# Design review: a minibinder against HmrR

The starting design was a 63-residue minibinder, two helices joined by a loop, with no reliably predicted position on its target, the HTH-type transcriptional regulator HmrR from Sinorhizobium medicae.

Target sequence: MNIGEASKVSGVSSKMIRYYEQIGLISPAVRTASSYRTYGDNDVHTLRFIRRARDLGFSVEQIKELLALWRDRSRASSDVKAVALEHIAELERKIAAIQDMTRTLKHLASHCHGDGRPDCPIIEEMAKGGGAAKTEINPRFGVASLK

Starting binder: SLIIKIIQALLIFLRALRFMIEDEREARRRAGDDDDDEEEEADDLADFLEMAEIQMEDILNNQ

This is the structural model for those sequences.
Amino acid sequence: MNIGEASKVSGVSSKMIRYYEQIGLISPAVRTASSYRTYGDNDVHTLRFIRRARDLGFSVEQIKELLALWRDRSRASSDVKAVALEHIAELERKIAAIQDMTRTLKHLASHCHGDGRPDCPIIEEMAKGGGAAKTEINPRFGVASLK
Amino acid sequence: SLIIKIIQALLIFLRALRFMIEDEREARRRAGDDDDDEEEEADDLADFLEMAEIQMEDILNNQ
């Protein structure tokens, strides 16, 4: 099938298909005698795999590793699981950090008068935030780094 | 270190923005309100965001 057909069935734009080839995420397409790119069913499955992995937040380097594992049919669902679990753990850490930020802001907002007075816990907390940067991560914020 | 944290925050923001574009496109398809010109513009923006994400990932990977 041509690149336009491969784009339609894979959900990856023709521009992104060419870009993935350019950065080495996929192999160069087989070309016709007229120099048009041609794609088979395996190419479409690879593009769908890449699309889904990008949407899950995997990096290009991680996807190259996952594709290599997928093509090695003699191995190793345990290896694929390990890559996915590491990524899940990273995502869960980010979720927890965002939730901690949300909880801190909710607490500060509940103690802010919300009137014309200049004192505001939200501003006071931001003004003092530099102290935690040197000695330890403040568990209240949960984020390792605004440094 | 600060530059790395800014790039990480931008990467999260770009992924969220691209996800919102994709979610809006999906909602339009389910409603049957597909316009080929709007779909092409949304595809171009989503593609630009993904290319920027990949470039930022490369920066983080080389730090």

All structures and effects came from computed predictions of the interface, not from measurements. Each design made substitutions in the parent, meaning the best binder up to that point.

## Design 1

Alanine went in place of Ile4 in helix 1, and isoleucine in place of Met51 in helix 2. Neither old residue had dependable contacts. With these in the binder, predicted affinity held. Placement remained uncertain, and the parent stayed.

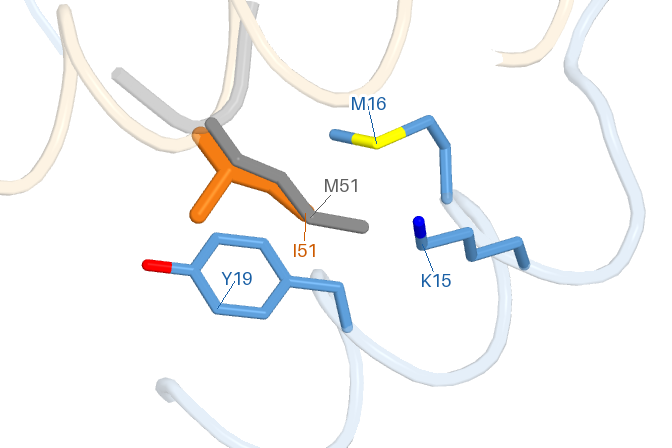
Isoleucine (orange) in place of binder Met51 (gray), with target Lys15, Met16 and Tyr19 (blue). In every panel, a dashed line is a polar contact in that particular model; the text goes by what most predictions agree on, which may be fewer bonds.

## Design 2

Lysines went in place of Asp58 and Asn61, late in helix 2, where partners were unknown. What they produced was essentially unaltered predicted binding. The added positive charge did not settle the pose.

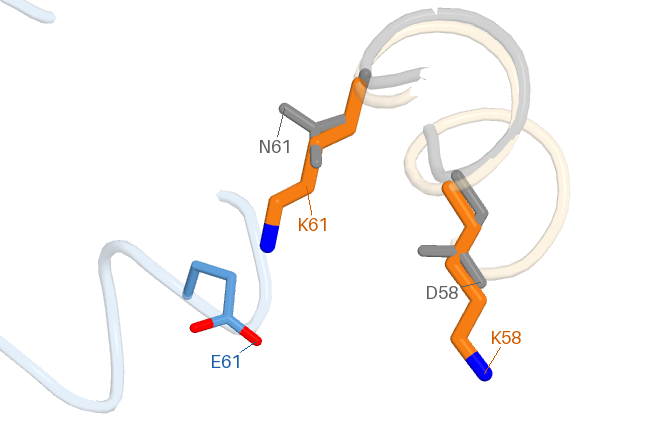
Lysines in place of Asp58 and Asn61, with target Glu61 and the old binder overlaid on the new pose.

## Design 3

Histidine went in place of Asp47, a helix 2 residue with no established contacts. For this variant, the interface was predicted to bind worse. Losing the negative charge may have mattered, but no trustworthy pose showed how.

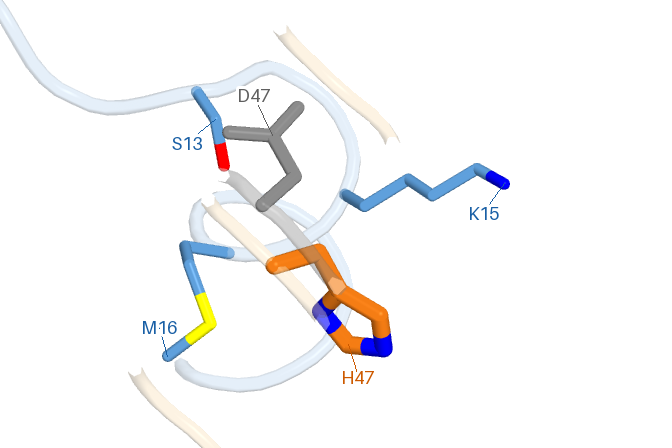
Histidine in place of Asp47, with target Ser13, Lys15 and Met16.

## Design 4

Aspartate went in place of Glu57 in helix 2, whose contacts were unresolved. With this substitution, predicted affinity fell. The pose stayed uncertain, but the unchanged charge suggested that reach or helix stability mattered.

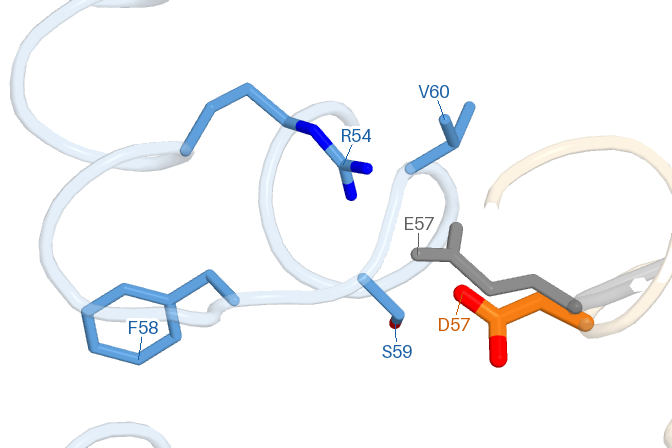
Aspartate in place of Glu57, with target Arg54, Phe58, Ser59 and Val60.

## Design 5

Leucine went in place of Ile54, also in helix 2 and without defined partners. The result was weaker predicted binding. No contacts could be assigned, although the two residues are isomers, which pointed to side-chain shape.

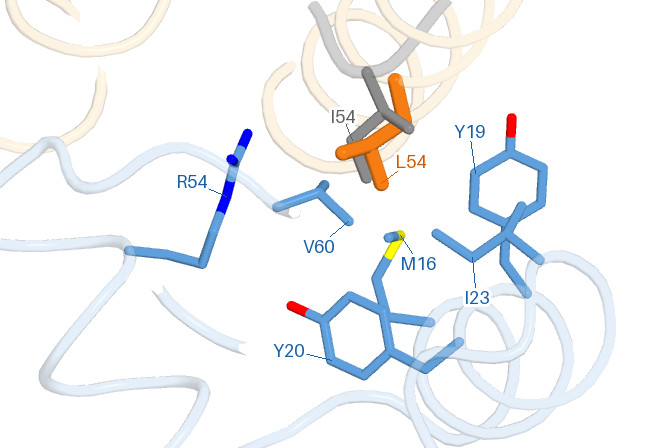
Leucine in place of Ile54, with target Tyr19, Ile23, Arg54 and Val60.

## Design 6

Helix 2 received tyrosine in place of Glu50 and methionine in place of Asn61, neither of which had reliable contacts. This variant was predicted to bind worse. It remained poorly placed, and neither substitution could be blamed alone.

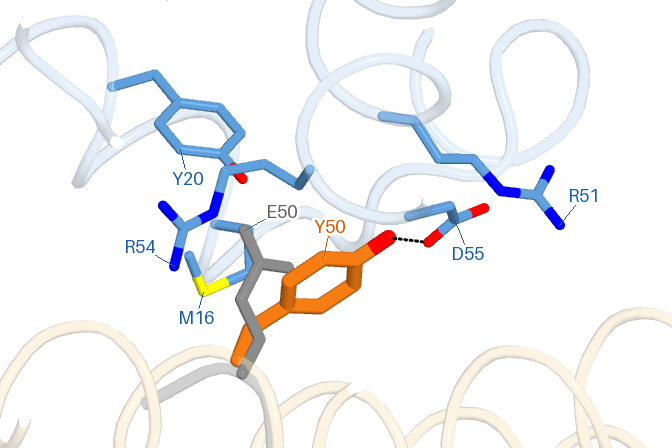
Tyrosine in place of Glu50, with target Met16, Tyr20, Arg51 and Arg54 and the old binder overlaid on the new pose.

## Design 7

Tyrosine went in place of Asp47, whose partners were still undefined. With it in the binder, predicted affinity held. The ring rested against target Lys15 and Met16, but this brought no clear gain, and the parent stayed.

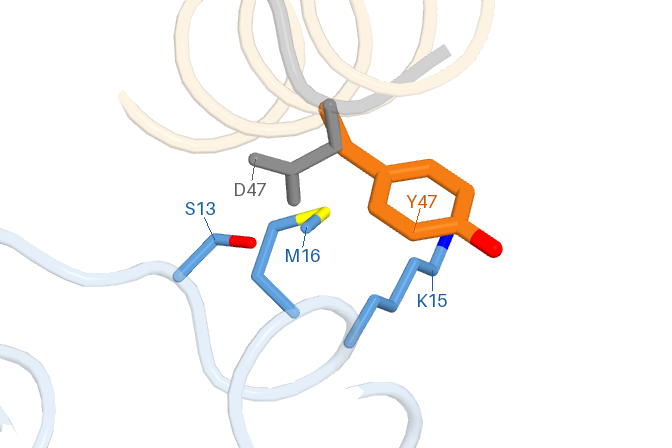
Tyrosine in place of Asp47, with target Ser13, Lys15 and Met16.

## Design 8

Glutamine went in place of Lys5 in helix 1, and aspartate in place of Glu50, both at positions with unknown contacts. What the pair produced was weaker predicted binding. The pose was too uncertain to explain it.

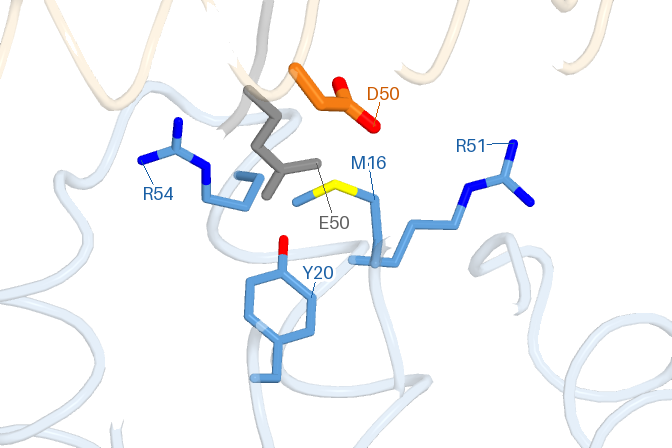
Aspartate in place of Glu50, with target Met16, Tyr20, Arg51 and Arg54.

## Design 9

Glutamine went in place of Glu22 in helix 1, and lysine in place of Asn61. Neither original had settled contacts. This variant was predicted to bind better and became the parent.

Binder Lys61 formed a salt bridge with target Glu61, while Gln22 only grazed target Asp55. The bridge plausibly helped, but the same lysine had brought no gain alongside Lys58 in design 2, so the credit stayed with the pair.

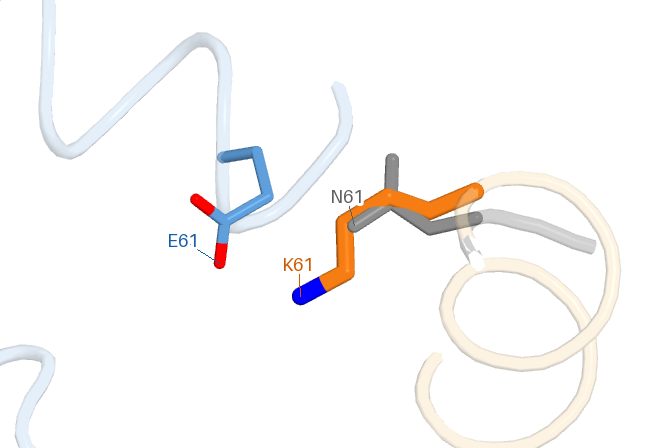
Lysine in place of binder Asn61, with target Glu61.

## Design 10

Threonine went in place of Met51, which in the new parent lay against target Lys15, Met16 and Tyr19. With this substitution, predicted affinity probably fell.

Threonine kept target Met16 and Tyr19 but lost Lys15, whose salt bridge to binder Asp44 also disappeared. A small polar residue may have covered this largely nonpolar patch less well.

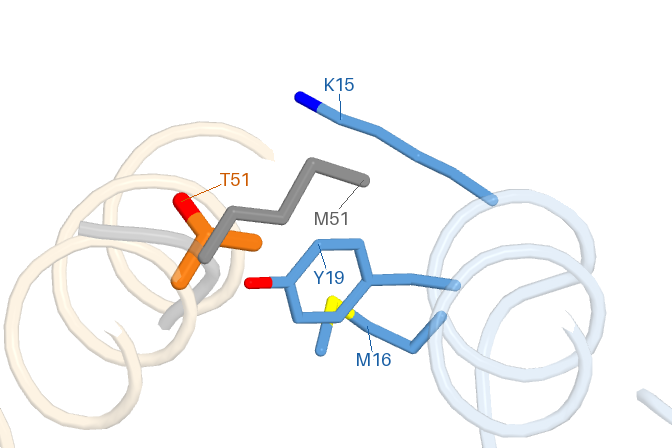
Threonine in place of Met51, with target Lys15, Met16 and Tyr19.

## Design 11

Phenylalanine went in place of Met51, over the same patch. What it produced was weaker predicted binding.

The ring touched target Met16 and Tyr19, but binder Glu50 lost its salt bridge to target Arg51. The rigid bulk may have shifted helix 2, and new helix 1 contacts near the target's C-terminus apparently did not compensate.

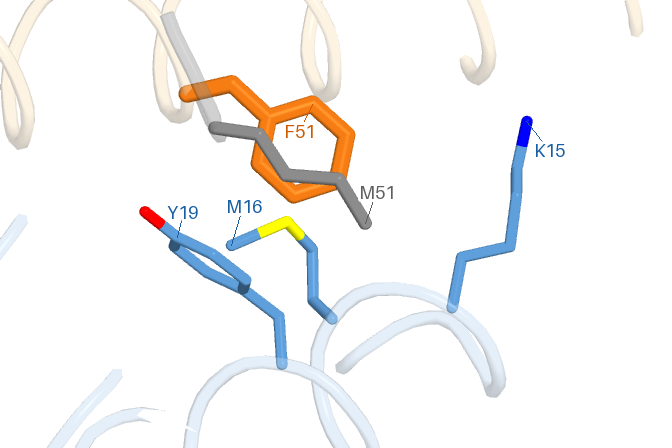
Phenylalanine in place of Met51, with target Lys15, Met16 and Tyr19.

## Design 12

Aspartate went in place of Glu50, and tryptophan in place of Met51. Beside the methionine's patch, Glu50 had touched target Met16, hydrogen-bonded to Tyr20 and formed salt bridges with Arg51 and Arg54. For this variant, the interface was predicted to bind worse.

The binder no longer had a dependable pose. The shorter acid, the larger ring or both could have disrupted the fit.

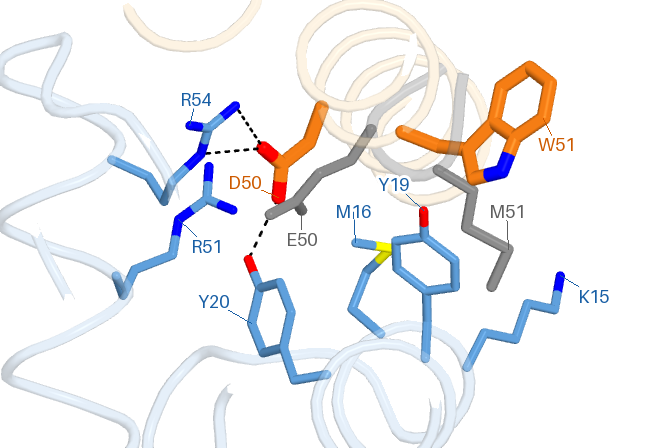
Aspartate in place of Glu50 and tryptophan in place of Met51, with target Met16, Tyr19, Tyr20, Arg51 and Arg54.

## Design 13

Phenylalanine went in place of Arg15 in helix 1, which had hydrogen-bonded to the backbone of target Gly57 while sitting near target Arg54. With this substitution, predicted affinity rose, and the design became the parent.

The ring lay against target Asp55 and Gly57. New packing and relief of repulsion between the arginines likely outweighed the lost hydrogen bond.

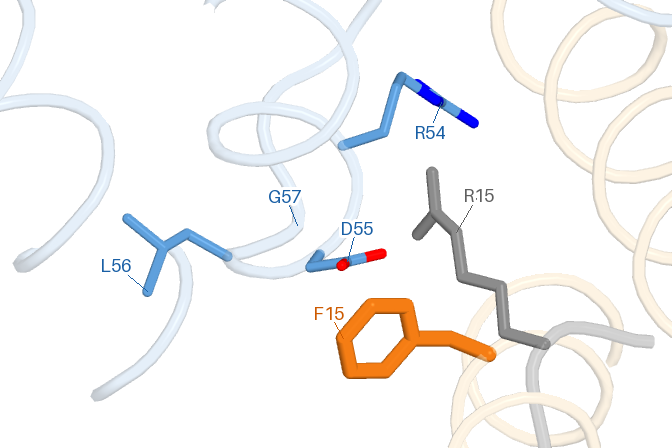
Phenylalanine in place of Arg15, with target Arg54, Asp55, Leu56 and Gly57.

## Design 14

Isoleucine went in place of Met51, which still touched target Lys15, Met16 and Tyr19. The result was essentially unaltered predicted binding, and the parent stayed.

Isoleucine kept target Met16 and Tyr19 but lost Lys15, so that loss alone was unlikely to explain the threonine and phenylalanine results. Moderate size and nonpolar character seemed more important.

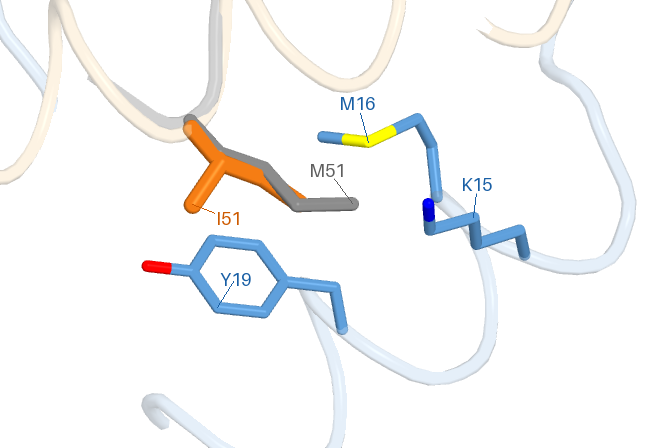
Isoleucine in place of Met51, with target Lys15, Met16 and Tyr19.

## Design 15

Glutamate in place of Asp33, a loop residue without lasting target contact, accompanied isoleucine in place of Met51. This variant was predicted to bind no differently and was not kept.

Glu33 found no steady partner, and Ile51 sat as before. Binder Asp35 gained contacts with target Gly4, Ser7 and Lys8, while binder Glu50 lost its packing against target Arg54.

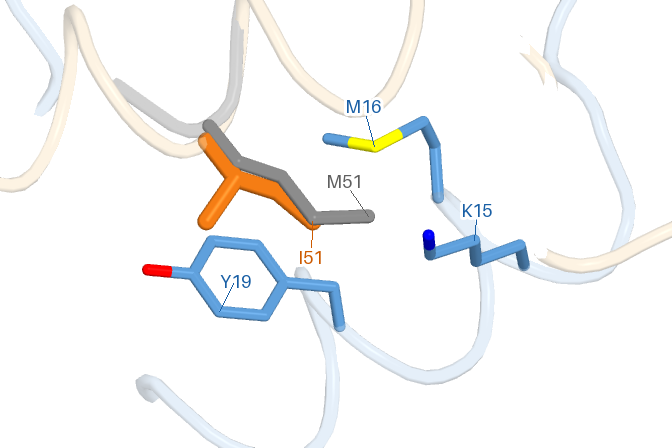
Isoleucine in place of Met51, with target Lys15, Met16 and Tyr19.

## Design 16

Leucine in place of Ile6, a helix 1 residue with no consistent target partner, accompanied isoleucine in place of Met51. With both in the binder, predicted affinity held, and the parent stayed.

Leu6 remained unengaged, and Ile51 again covered target Met16 and Tyr19. Binder Lys61 lost its salt bridge to target Glu61, suggesting that it was dispensable here.

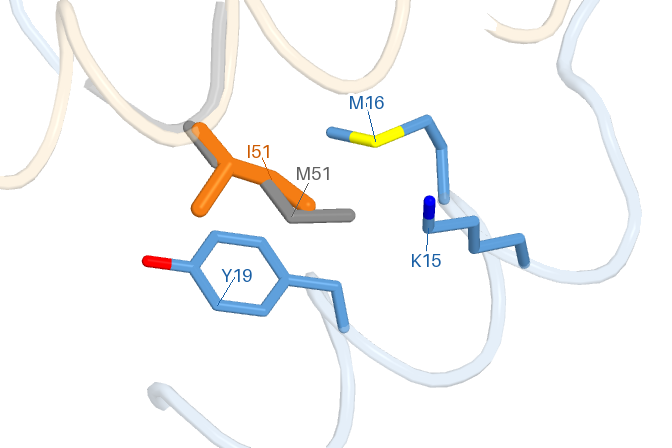
Isoleucine in place of Met51, with target Lys15, Met16 and Tyr19.

## Design 17

Aspartate went in place of Glu39, and isoleucine in place of Ala46, two helix 2 residues without persistent target contacts. What they produced was tighter predicted binding, and this design became the parent.

Neither new residue steadily touched the target, so the contacts did not explain the gain.

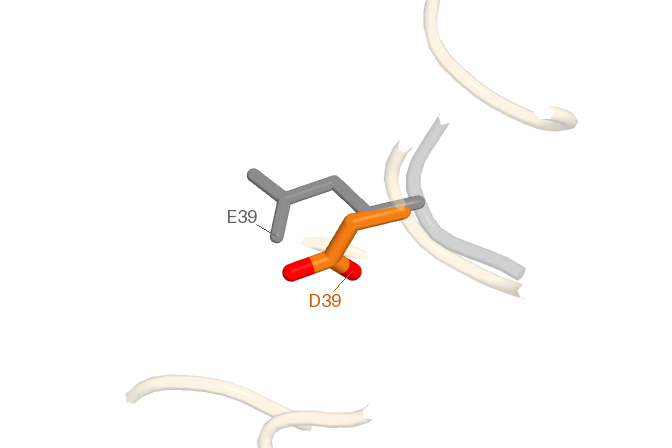
Aspartate in place of Glu39, with no target residue close enough to draw.

## Design 18

Tyrosine went in place of Asp47, which had hydrogen-bonded to target Ser13 and touched Met16. Tryptophan went in place of Glu53, which had formed a salt bridge with target Arg54. This variant was predicted to bind far worse.

Tyr47 lay against target Lys15 and Met16, and Trp53 against target Arg54 and Gly57. Both original polar links vanished, as did binder Glu50's hydrogen bond to target Tyr20. Aromatic packing was probably a poor exchange for acids on this basic surface. Tyr47 alone had been neutral in design 7, but on a different parent, so tryptophan could not be singled out.

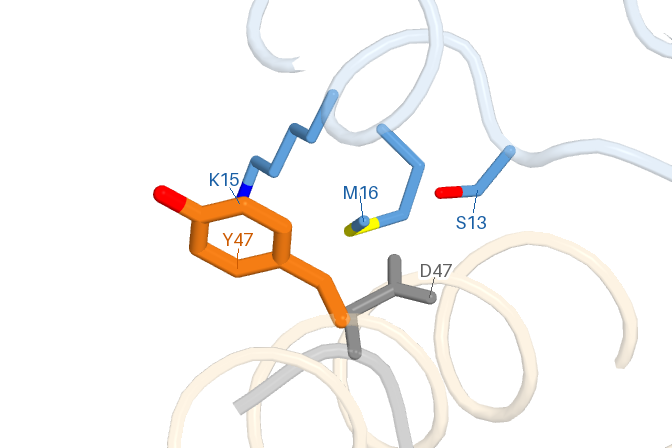
Tyrosine in place of Asp47, with target Ser13, Lys15 and Met16.

## Design 19

Aspartate went in place of Ile12, which rested against target Lys94 from helix 1. With this substitution, predicted affinity held, and the parent stayed.

Asp12 formed a salt bridge with target Lys94 and touched Phe141. Helix 1 gained other contacts near the target's C-terminus, while binder Glu50 lost packing against target Arg54. These changes may have cancelled out.

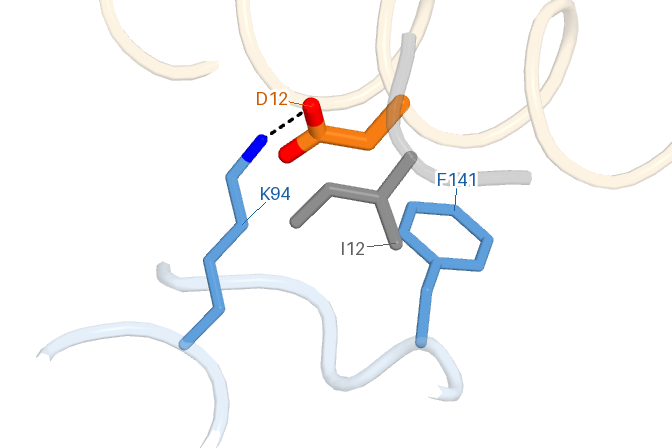
Aspartate in place of Ile12, with target Lys94 and Phe141.

## The final design and what HmrR wants

Design 17 was the best overall, carrying Phe15, Gln22, Asp39, Ile46 and Lys61. It was predicted to bind far better than the start, with moderate confidence in its interface.

Final binder: SLIIKIIQALLIFLFALRFMIQDEREARRRAGDDDDDEDEEADDLIDFLEMAEIQMEDILKNQ

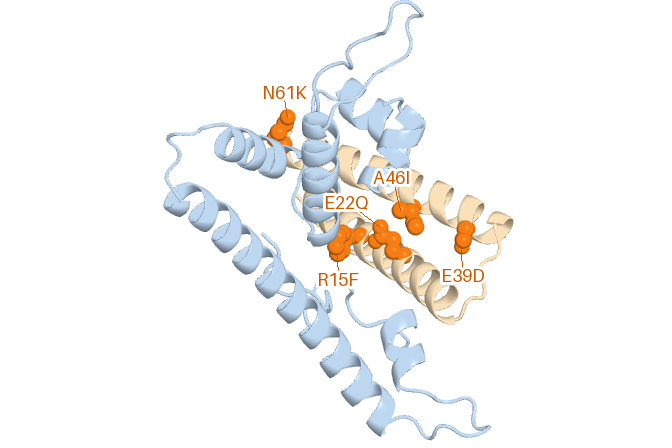
The final complex, with the target pale blue, the binder pale orange and side chains that differ from the start as orange spheres.

The predictions favored an acidic helix 2 facing the target's basic surface. Binder Glu50 engaged target Tyr20, Arg51 and Arg54, binder Glu53 and Glu57 also paired with that Arg54, and binder Asp47 hydrogen-bonded to target Ser13. Among these acids, medium-sized nonpolar residues were favored: methionine or isoleucine at binder position 51, over target Met16 and Tyr19, and isoleucine at position 54, against target Tyr19, Ile23 and Val60. Binder Lys61 complemented target Glu61, though that bridge appeared optional.

On helix 1, the predictions preferred phenylalanine to arginine at position 15 and accepted either isoleucine or aspartate at position 12. Binder Arg18 paired with target Asp55 despite nearby target arginines, but was never varied. Gln22, Asp39 and Ile46 in the binder were supported only as parts of paired substitutions.

The predictions argued against large aromatic residues, and probably threonine, at binder position 51, and against exchanging Asp47 and Glu53 together for aromatics. Histidine at 47, leucine at 54 and aspartate at 57 were also disfavored, though only before the pose was defined. Every design that replaced binder Glu50 fared worse, each with a second substitution, so the predictions favored keeping that glutamate.